# A minibinder against Sm D2

The target is small nuclear ribonucleoprotein Sm D2.

Target sequence: MSLLNKPKSEMTPEELQKREEEEFNTGPLSVLTQSVKNNTQVLINCRNNKKLLGRVKAFDRHCNMVLENVKEMWTEVPKSGKGKKKSKPVNKDRYISKMFLRGDSVIVVLRNPLIAGK

Starting binder sequence: SEEEEFLIPFARNMLEDLDEMLERAKMVGRVTEVLKDKFEGFADVVKEVDSEELKREVRRLAREIERIQQ

Folding the sequences together gives this model.
């Protein structure tokens, strides 16, 4: 905790190594770390209105990541054409065995909500 | 290509992080679980990329980690 308030230029190599461990294990990235370690799913809301449910294989501090066994989910509104009736949204999904996700597309990463119900 | 636009920059970002972690591990004489986990993820990413440079970096990192753990 106190290591985060100290300039890195004043830290020993041991303190710097400890700070790295804190960043990934207790910081905002910990959800991704736990997915990698425990092979558990995360739910990711993306800026393109898609949701991803999958396991994190690898990630960096910018939330760029490689996901595996991904269920990609989104909603489409079919074009209603000249019929003039309003179309109901249709839920769509597809499965992707492995995909790459840019961190700048990520709005939020959540632990699988079915598991976190406690 | 998707490989050129996403995976190569991602792998290079991971490599920068790994080099920093490795330098600290050399100075301390200890390889953390974070470093090992990150290296395994990097190696997996590089398998998806057709880059001899990055494949050489995986081998280099593996040797350096092993040397510290001796």
């Amino acid at each position: 905790m106190s290591l985060l308030n100290k300039p890195k230029s004043e830290m020993t190599p041991e303190e710097l190594q400890k700070r790295e461990e804190e960043e990934f294990n207790t910081g905002p990235l910990s959800v991704l770390t736990q997915s990698v370690k425990n092979n558990t799913q995360v739910l990711i809301n993306c800026r393109n209105n898609k949701k991803l449910l999958g396991r994190v294989k690898a990630f960096d501090r910018h939330c760029n990541m490689v996901l595996e066994n991904v269920k990609e989910m989104w909603t489409e509104v079919p074009k209603s054409g000249k019929g003039k009736k309003k179309s109901k949204p249709v839920n769509k999904d597809r499965y992707i065995s492995k995909m790459f996700l840019r961190g700048d597309s990520v709005i939020v990463v959540l632990r699988n909500p079915l598991i976190a119900g406690k | 290509s998707e490989e050129e636009e996403f995976l190569i920059p991602f792998a290079r970002n991971m490599l920068e992080d790994l080099d920093e972690m490795l330098e600290r591990a050399k100075m301390v004489g200890r390889v953390t679980e974070v470093l090992k986990d990150k290296f395994e993820g990097f190696a997996d990413v590089v398998k998806e990329v057709d880059s001899e440079e990055l494949k050489r970096e995986v081998r280099r990192l593996a040797r350096e980690i092993e040397r510290i753990q001796q």

Nothing here has been assayed: all structures and effects on binding are model predictions.

## The binder's first two helices

The first mutant replaces two binder residues, F to N at position 6 and K to R at position 38, and is computed to bind more tightly than the starting design. In the first helix, N6 keeps the phenylalanine's contact with target F100 but loses target R102. In the second, R38 still lies against target F24 and trades a hydrogen bond to the backbone of target F59 for packing against that residue. Arginine's flat guanidinium group may suit these aromatic neighbours, though neither replacement is tested alone. Both are kept in the parent, the best design so far, on which the next mutant is built.

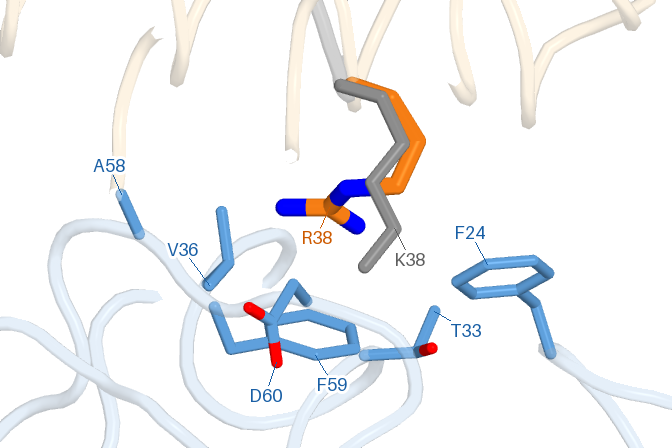
K to R at position 38, with the old side chain gray, the new one orange, and target residues, including F24 and F59, blue. Dashes in these pictures mark polar contacts in a single prediction; some don't hold up in repeat predictions, and the text doesn't count them.

The binder is changed by N to F at position 6 and V to A at position 34, and a large impairment of binding is predicted. F6 touches target F100, as N6 does. In the second helix, V34 rests on target E21 and F24, whereas A34 reaches only E21, adding a backbone hydrogen bond. Binder T32 also gains a hydrogen bond to E21, but binder R30 loses its salt bridge there and binder M21 leaves F24. The smaller side chain may loosen a hydrophobic cluster around F24.

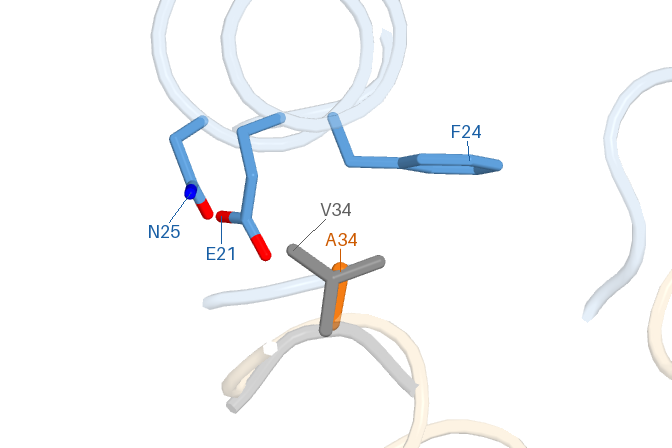
V to A at position 34, beside target E21, F24 and N25.

With V to A at both positions 28 and 34, the binder is expected to engage the target less strongly than the parent. A28, at the end of the first helix, retains target P13, E14 and Q17, but A34 merely grazes target F24. Binder E33 loses a salt bridge to target K37, while binder N13 gains a hydrogen bond to target D60. Both mutants carrying A34 fare worse, which suggests that valine's bulk matters there.

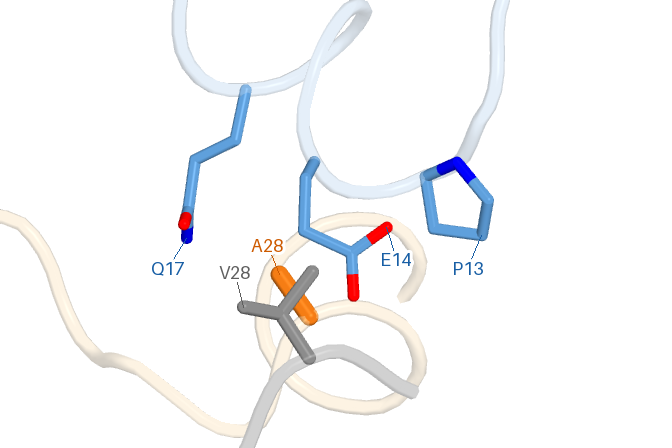
V to A at position 28, beside target P13, E14 and Q17.

For M to S at position 21 with M to I at position 27, the computation gives far weaker binding. In the parent's first helix, M21 lies across target E20 and F24, and M27 touches target P13. The mutant cannot be placed reliably on the target, so its contacts are unknown. A short, polar serine is plausibly a poor substitute for methionine against an aromatic ring.

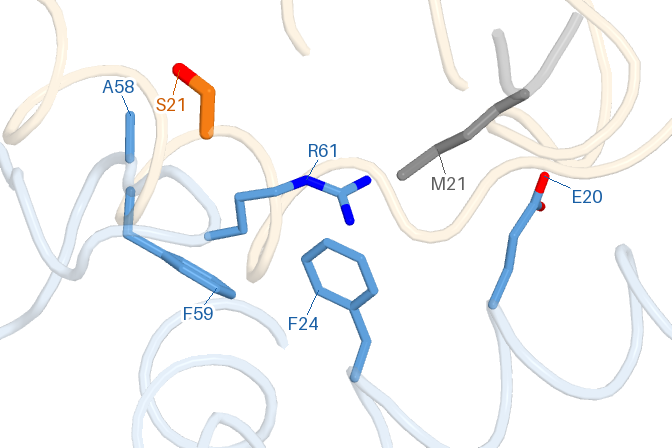
M to S at position 21, with the mutant laid onto the parent's pose near target E20 and F24.

After M to N at position 21 and R to W at position 38, predicted binding is severely impaired. N21 retains target E20 but not F24, and W38 retains target F24 but not F59. Either loss could matter, although the result fits a need for a long nonpolar side chain at position 21.

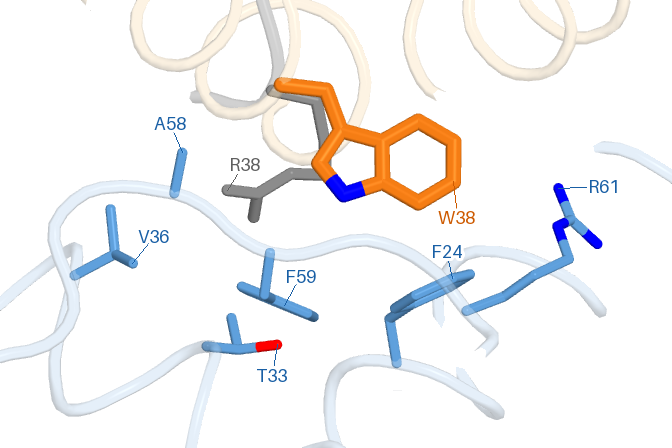
R to W at position 38, among target F24, V36, F59 and R61.

## The first helix and the loop beyond it

The mutant with N to F at position 6, E to Q at position 20 and M to Q at position 27 is modelled to engage the target more strongly than the parent. F6 extends beyond target F100 to L101 and R102. Binder position 20 shifts its faint contact from target R61 to target E20, and Q27 keeps target P13. Meanwhile binder F10 loses target F100 and binder M14 loses target A58. Broader aromatic packing or less negative charge near the acidic target helix could explain the gain. All three replacements pass into the new parent.

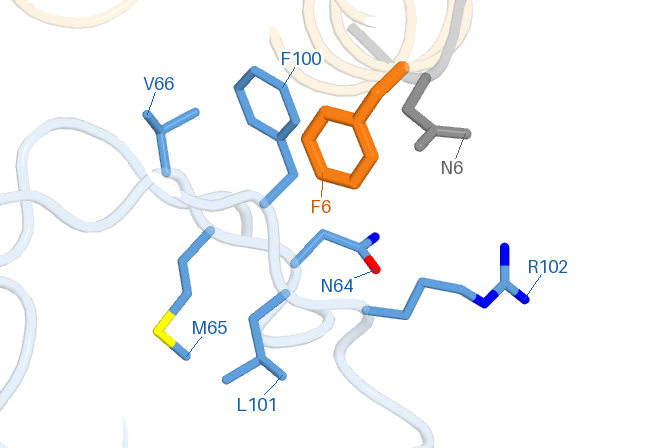
N to F at position 6, beside target F100, L101 and R102.

Weaker binding is computed for R to N at position 30 with E to W at position 33. In the loop, N30 preserves the hydrogen bonding to target Q17 but cannot form arginine's salt bridge with target E21. W33 gives up a salt bridge with target K37 to lie against target E21 and F24, and binder Q27 slips off target P13. The new packing apparently does not repay these losses.

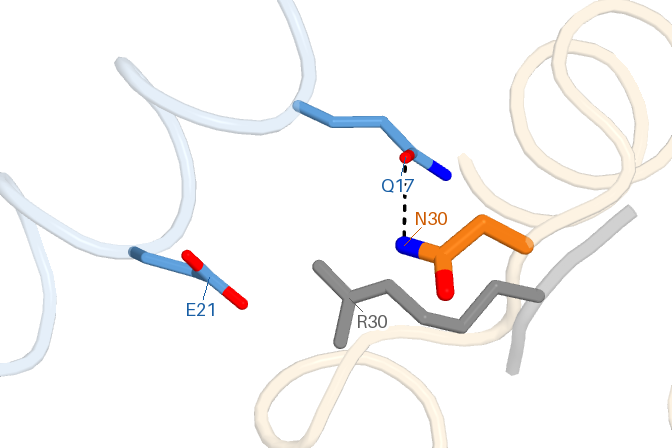
R to N at position 30, beside target Q17 and E21.

The binder is changed by E to I at position 3 and Q to H at position 20, and predicted binding suffers. E3 rests against target F100, whereas I3 finds no lasting partner. H20, like the glutamine, only brushes target E20. Elsewhere, binder F10 regains F100, but the losses include binder D17's packing against target R61 and binder D37's salt bridge to target K37. Added hydrophobicity seems of little use where it meets no surface.

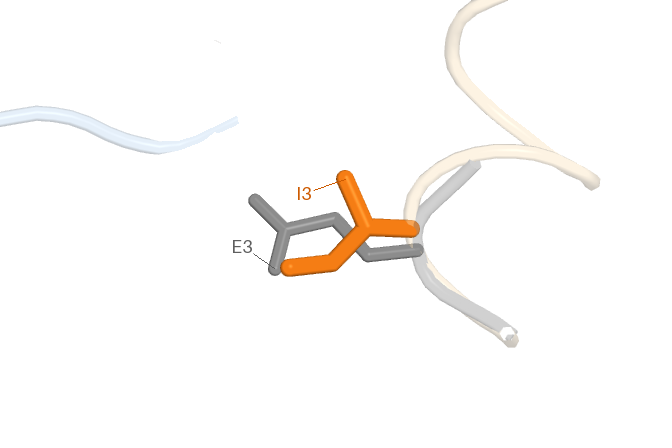
E to I at position 3, with the parent laid onto the mutant's pose and no target residue near enough to draw.

With V to K at position 28 and R to A at position 67, the binder is expected to hold the target far less strongly than the parent. V28 nestles against target P13, E14 and Q17, while K28 only skims Q17. Binder M21, R24 and Q27 also lose target F24, L16 and P13, respectively. Position 67, in the third helix, makes no persistent contact in either form, so the likelier cause is a long, charged lysine at a site suited to a compact nonpolar group.

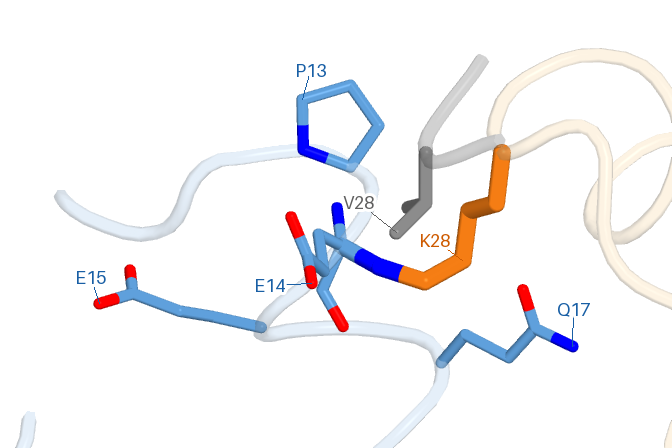
V to K at position 28, beside target P13, E14 and Q17.

## The second helix and the target's strands

For G to Q at position 41 with D to E at position 44, the computation gives tighter binding. Neither original residue contacts the target consistently in the parent. Q41 reaches target V36, A58 and F59 and hydrogen bonds to the F59 backbone, while E44 just grazes target K57. Glutamine probably contributes more, filling space that glycine leaves empty and offering its amide to the strand, though it is not tested alone. Both replacements are carried forward.

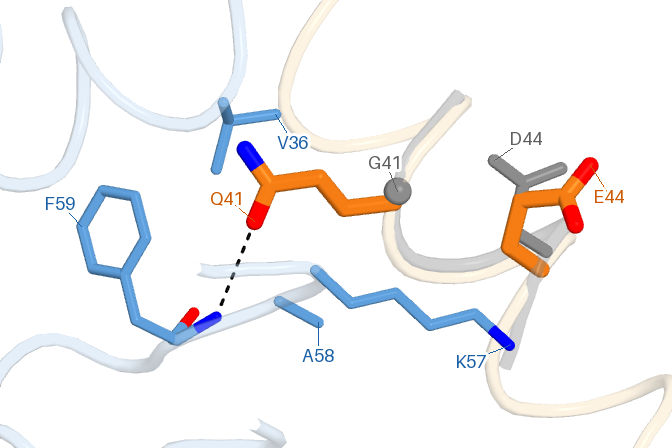
G to Q at position 41 and D to E at position 44, beside target V36, K57, A58 and F59.

From L to K at position 7 and E to Q at position 48, no net effect on binding is predicted. K7 still touches target F100, presumably through its aliphatic stem. Q48 exchanges salt bridges with target K57 and K98 for packing against K98 and F100. Binder E44 now pairs with K98, which may compensate. The parent stays, as it does after any tie.

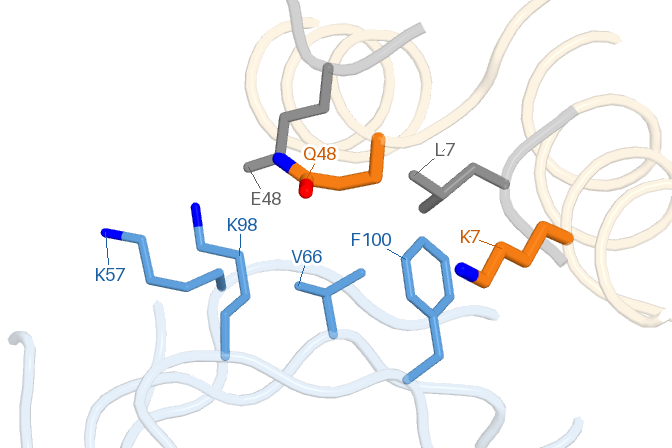
E to Q at position 48 and L to K at position 7, near target K57, K98 and F100.

The mutant with N to S at position 13 and V to I at position 34 is modelled to engage the target about as strongly as the parent. S13 hydrogen bonds to target D60, which N13 hardly reaches. I34 keeps target F24 and swaps target E21 for N25, while binder R24 loses its salt bridge to target E20. Unlike alanine, isoleucine appears bulky enough to stand in for valine.

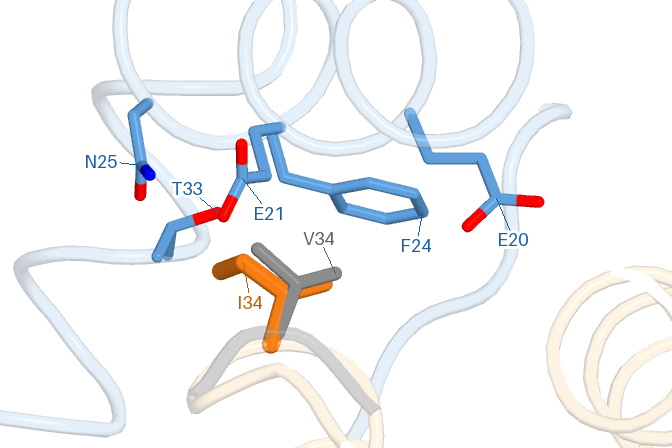
V to I at position 34, beside target E21, F24 and N25.

Far weaker binding is computed for F to T at position 10, D to Q at position 37 and R to E at position 38. No dependable bound arrangement emerges, so only the parent offers clues. There F10 spans target A58, F59, D60, N64, M65 and V66, R38 holds target F24 and F59, and D37 lightly touches target K37. Removing the ring and reversing the charge at position 38 could each disrupt the centre of the interface.

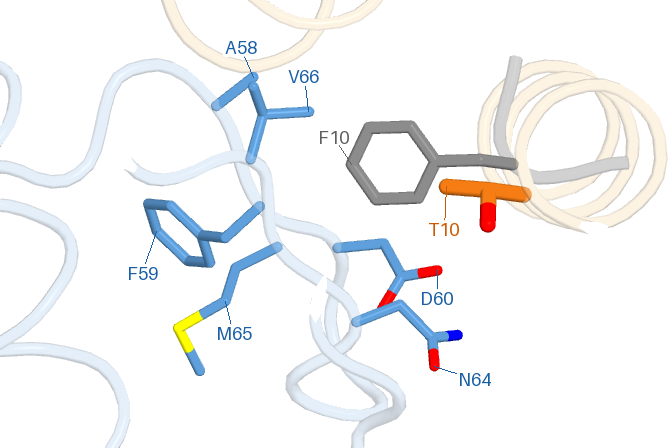
F to T at position 10, beside target A58, F59, D60, N64, M65 and V66.

## The rim and the surface around target F100

The binder is changed by D to E at position 19, Q to M at position 27 and T to S at position 32, with no net effect on predicted binding. Position 19 stays off the target, M27 keeps target P13, and S32 keeps target Q17 and E21. Threonine's methyl group seems dispensable.

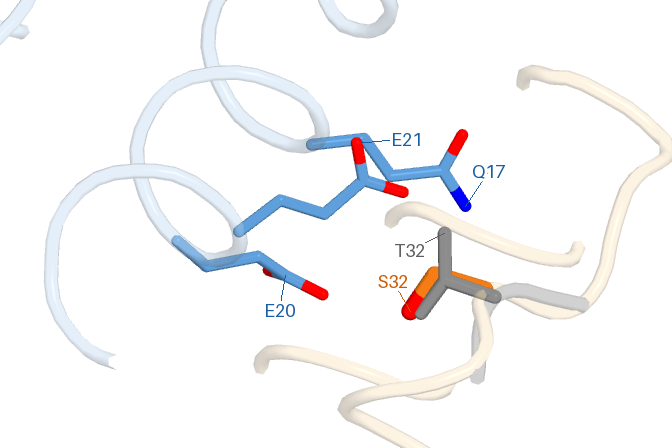
T to S at position 32, beside target Q17, E20 and E21.

With N to E at position 13 and Q to G at position 20, the binder is expected to hold on about as firmly as the parent. E13 leaves a marginal contact with target D60 to hydrogen bond with target H62, G20 remains at the fringe of target E20, and binder E3 loses target F100. A new hydrogen bond may bring little when water competes for the same groups.

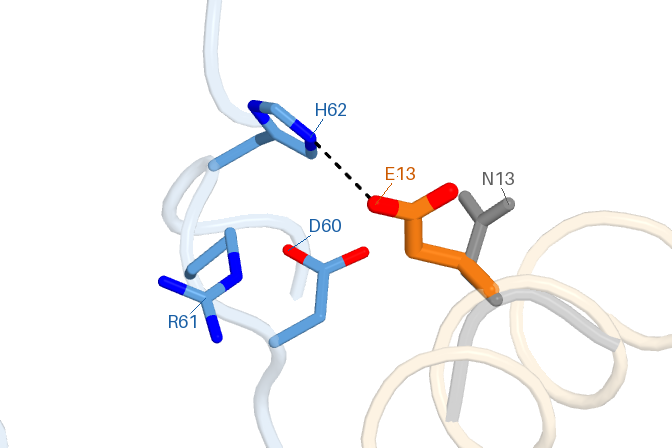
N to E at position 13, beside target D60, R61 and H62.

Essentially unaltered binding is computed for E to D at position 3, Q to M at position 27 and E to R at position 44. D3 and M27 preserve the contacts with target F100 and P13. R44 settles against target K57, which E44 only grazes, and hydrogen bonds to its backbone. This option may explain why either charge is tolerated.

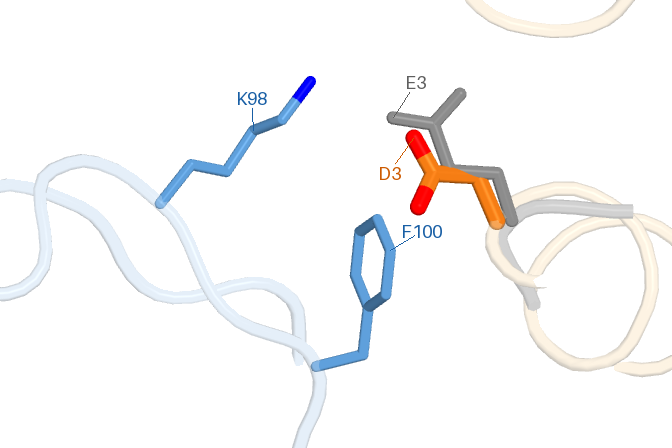
E to D at position 3, near target K98 and F100.

After F to W at position 6 and Q to H at position 41, predicted binding is greatly impaired. The parent's F6 touches target M65, F100, L101 and R102, but W6 meets only F100. H41 retains target V36 while losing A58, F59 and the backbone hydrogen bond. The indole may be too large and the imidazole may lack glutamine's flexible reach, but their effects cannot be separated.

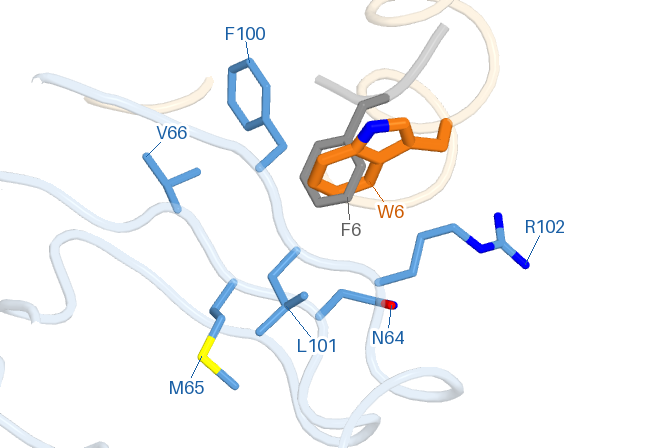
F to W at position 6, beside target M65, F100, L101 and R102.

The mutant with L to N at position 7 and V to F at position 45 is modelled to engage the target far less strongly than the parent. N7 lets go of target F100, as does binder E3, and binder F6 loses target M65 and L101. F45 reaches target V66, whereas valine only brushes target A58. Asparagine lacks the aliphatic length of leucine or lysine, and the new ring may also crowd the first helix away.

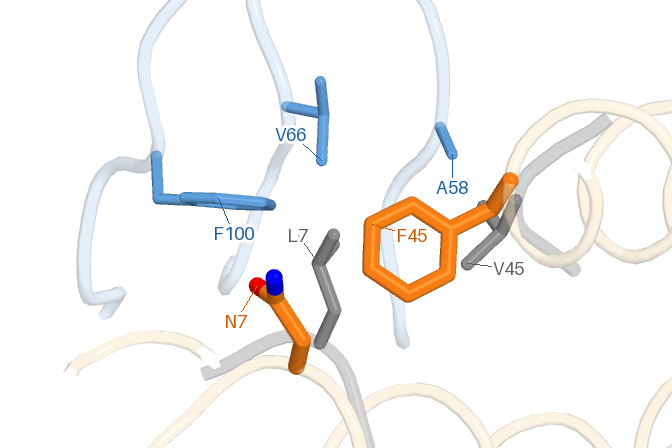
V to F at position 45 and L to N at position 7, near target A58, V66 and F100.

For Q to A at position 27, T to S at position 32 and V to A at position 58, computed binding is about the same. A27 still meets target P13, and S32 still meets target Q17 and E21. Binder position 58, in the third helix, has no regular partner on the target in either form. These sites appear to tolerate smaller side chains.

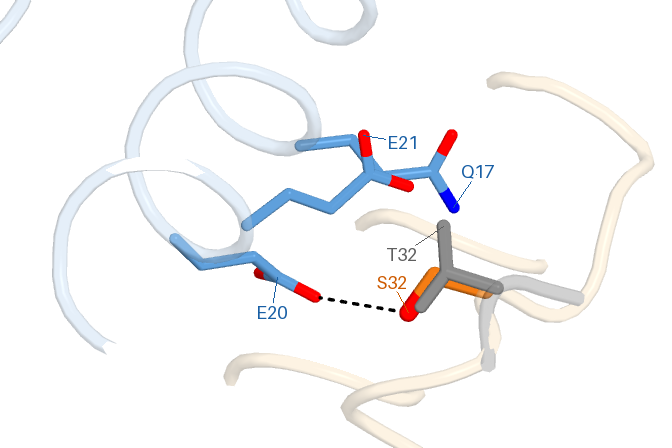
T to S at position 32, with target Q17, E20 and E21.

## The interface as a whole

The best design is the parent established by G to Q at position 41 and D to E at position 44. It also carries E to Q at position 20, M to Q at position 27 and K to R at position 38, with F6 restored. It is predicted to bind far better than the starting design, through a confidently modelled interface.

Final binder sequence: SEEEEFLIPFARNMLEDLDQMLERAKQVGRVTEVLKDRFEQFAEVVKEVDSEELKREVRRLAREIERIQQ

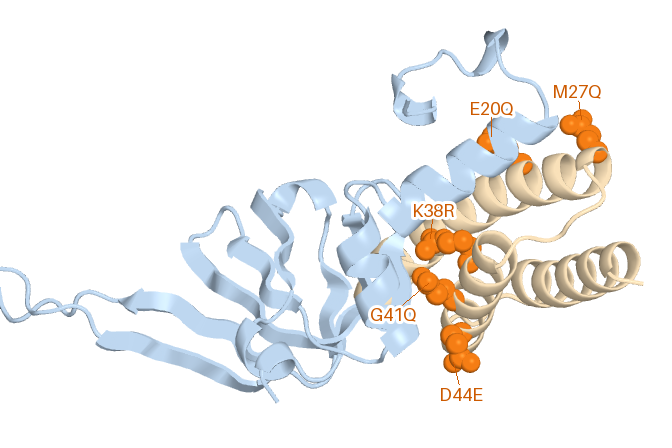
The final complex, with the target pale blue, the binder pale orange and side chains that differ from the start as orange spheres.

Because the replacements come in groups, the preferences at single positions are inferences. On the target's strands, the predictions favor phenylalanine at binder position 10, an aliphatic stretch at 7 against target F100, and glutamine at 41 reaching the backbone of target F59. At binder position 6, phenylalanine makes the broadest contacts, though asparagine also appears in an improved mutant.

Around target F24, they favor methionine at binder position 21, valine or isoleucine at 34, and arginine at 38. Binder V28 fits against target P13, E14 and Q17. Salt bridges border these patches, joining binder D17 to target R61, binder R24 and R30 to target E20 and E21, and the replaceable binder E48 to target K57 and K98. Binder positions 13, 27, 32 and 44 tolerate variation.

The predictions disfavor mutants with smaller side chains at binder positions 10, 21 or 34, lysine at 28, asparagine at 7 or 30, glutamate at 38, tryptophan at 6, or new rings at 38, 41 or 45. What they favor overall is closely fitted nonpolar packing edged by complementary charges, with a flexible polar side chain to reach the target's backbone.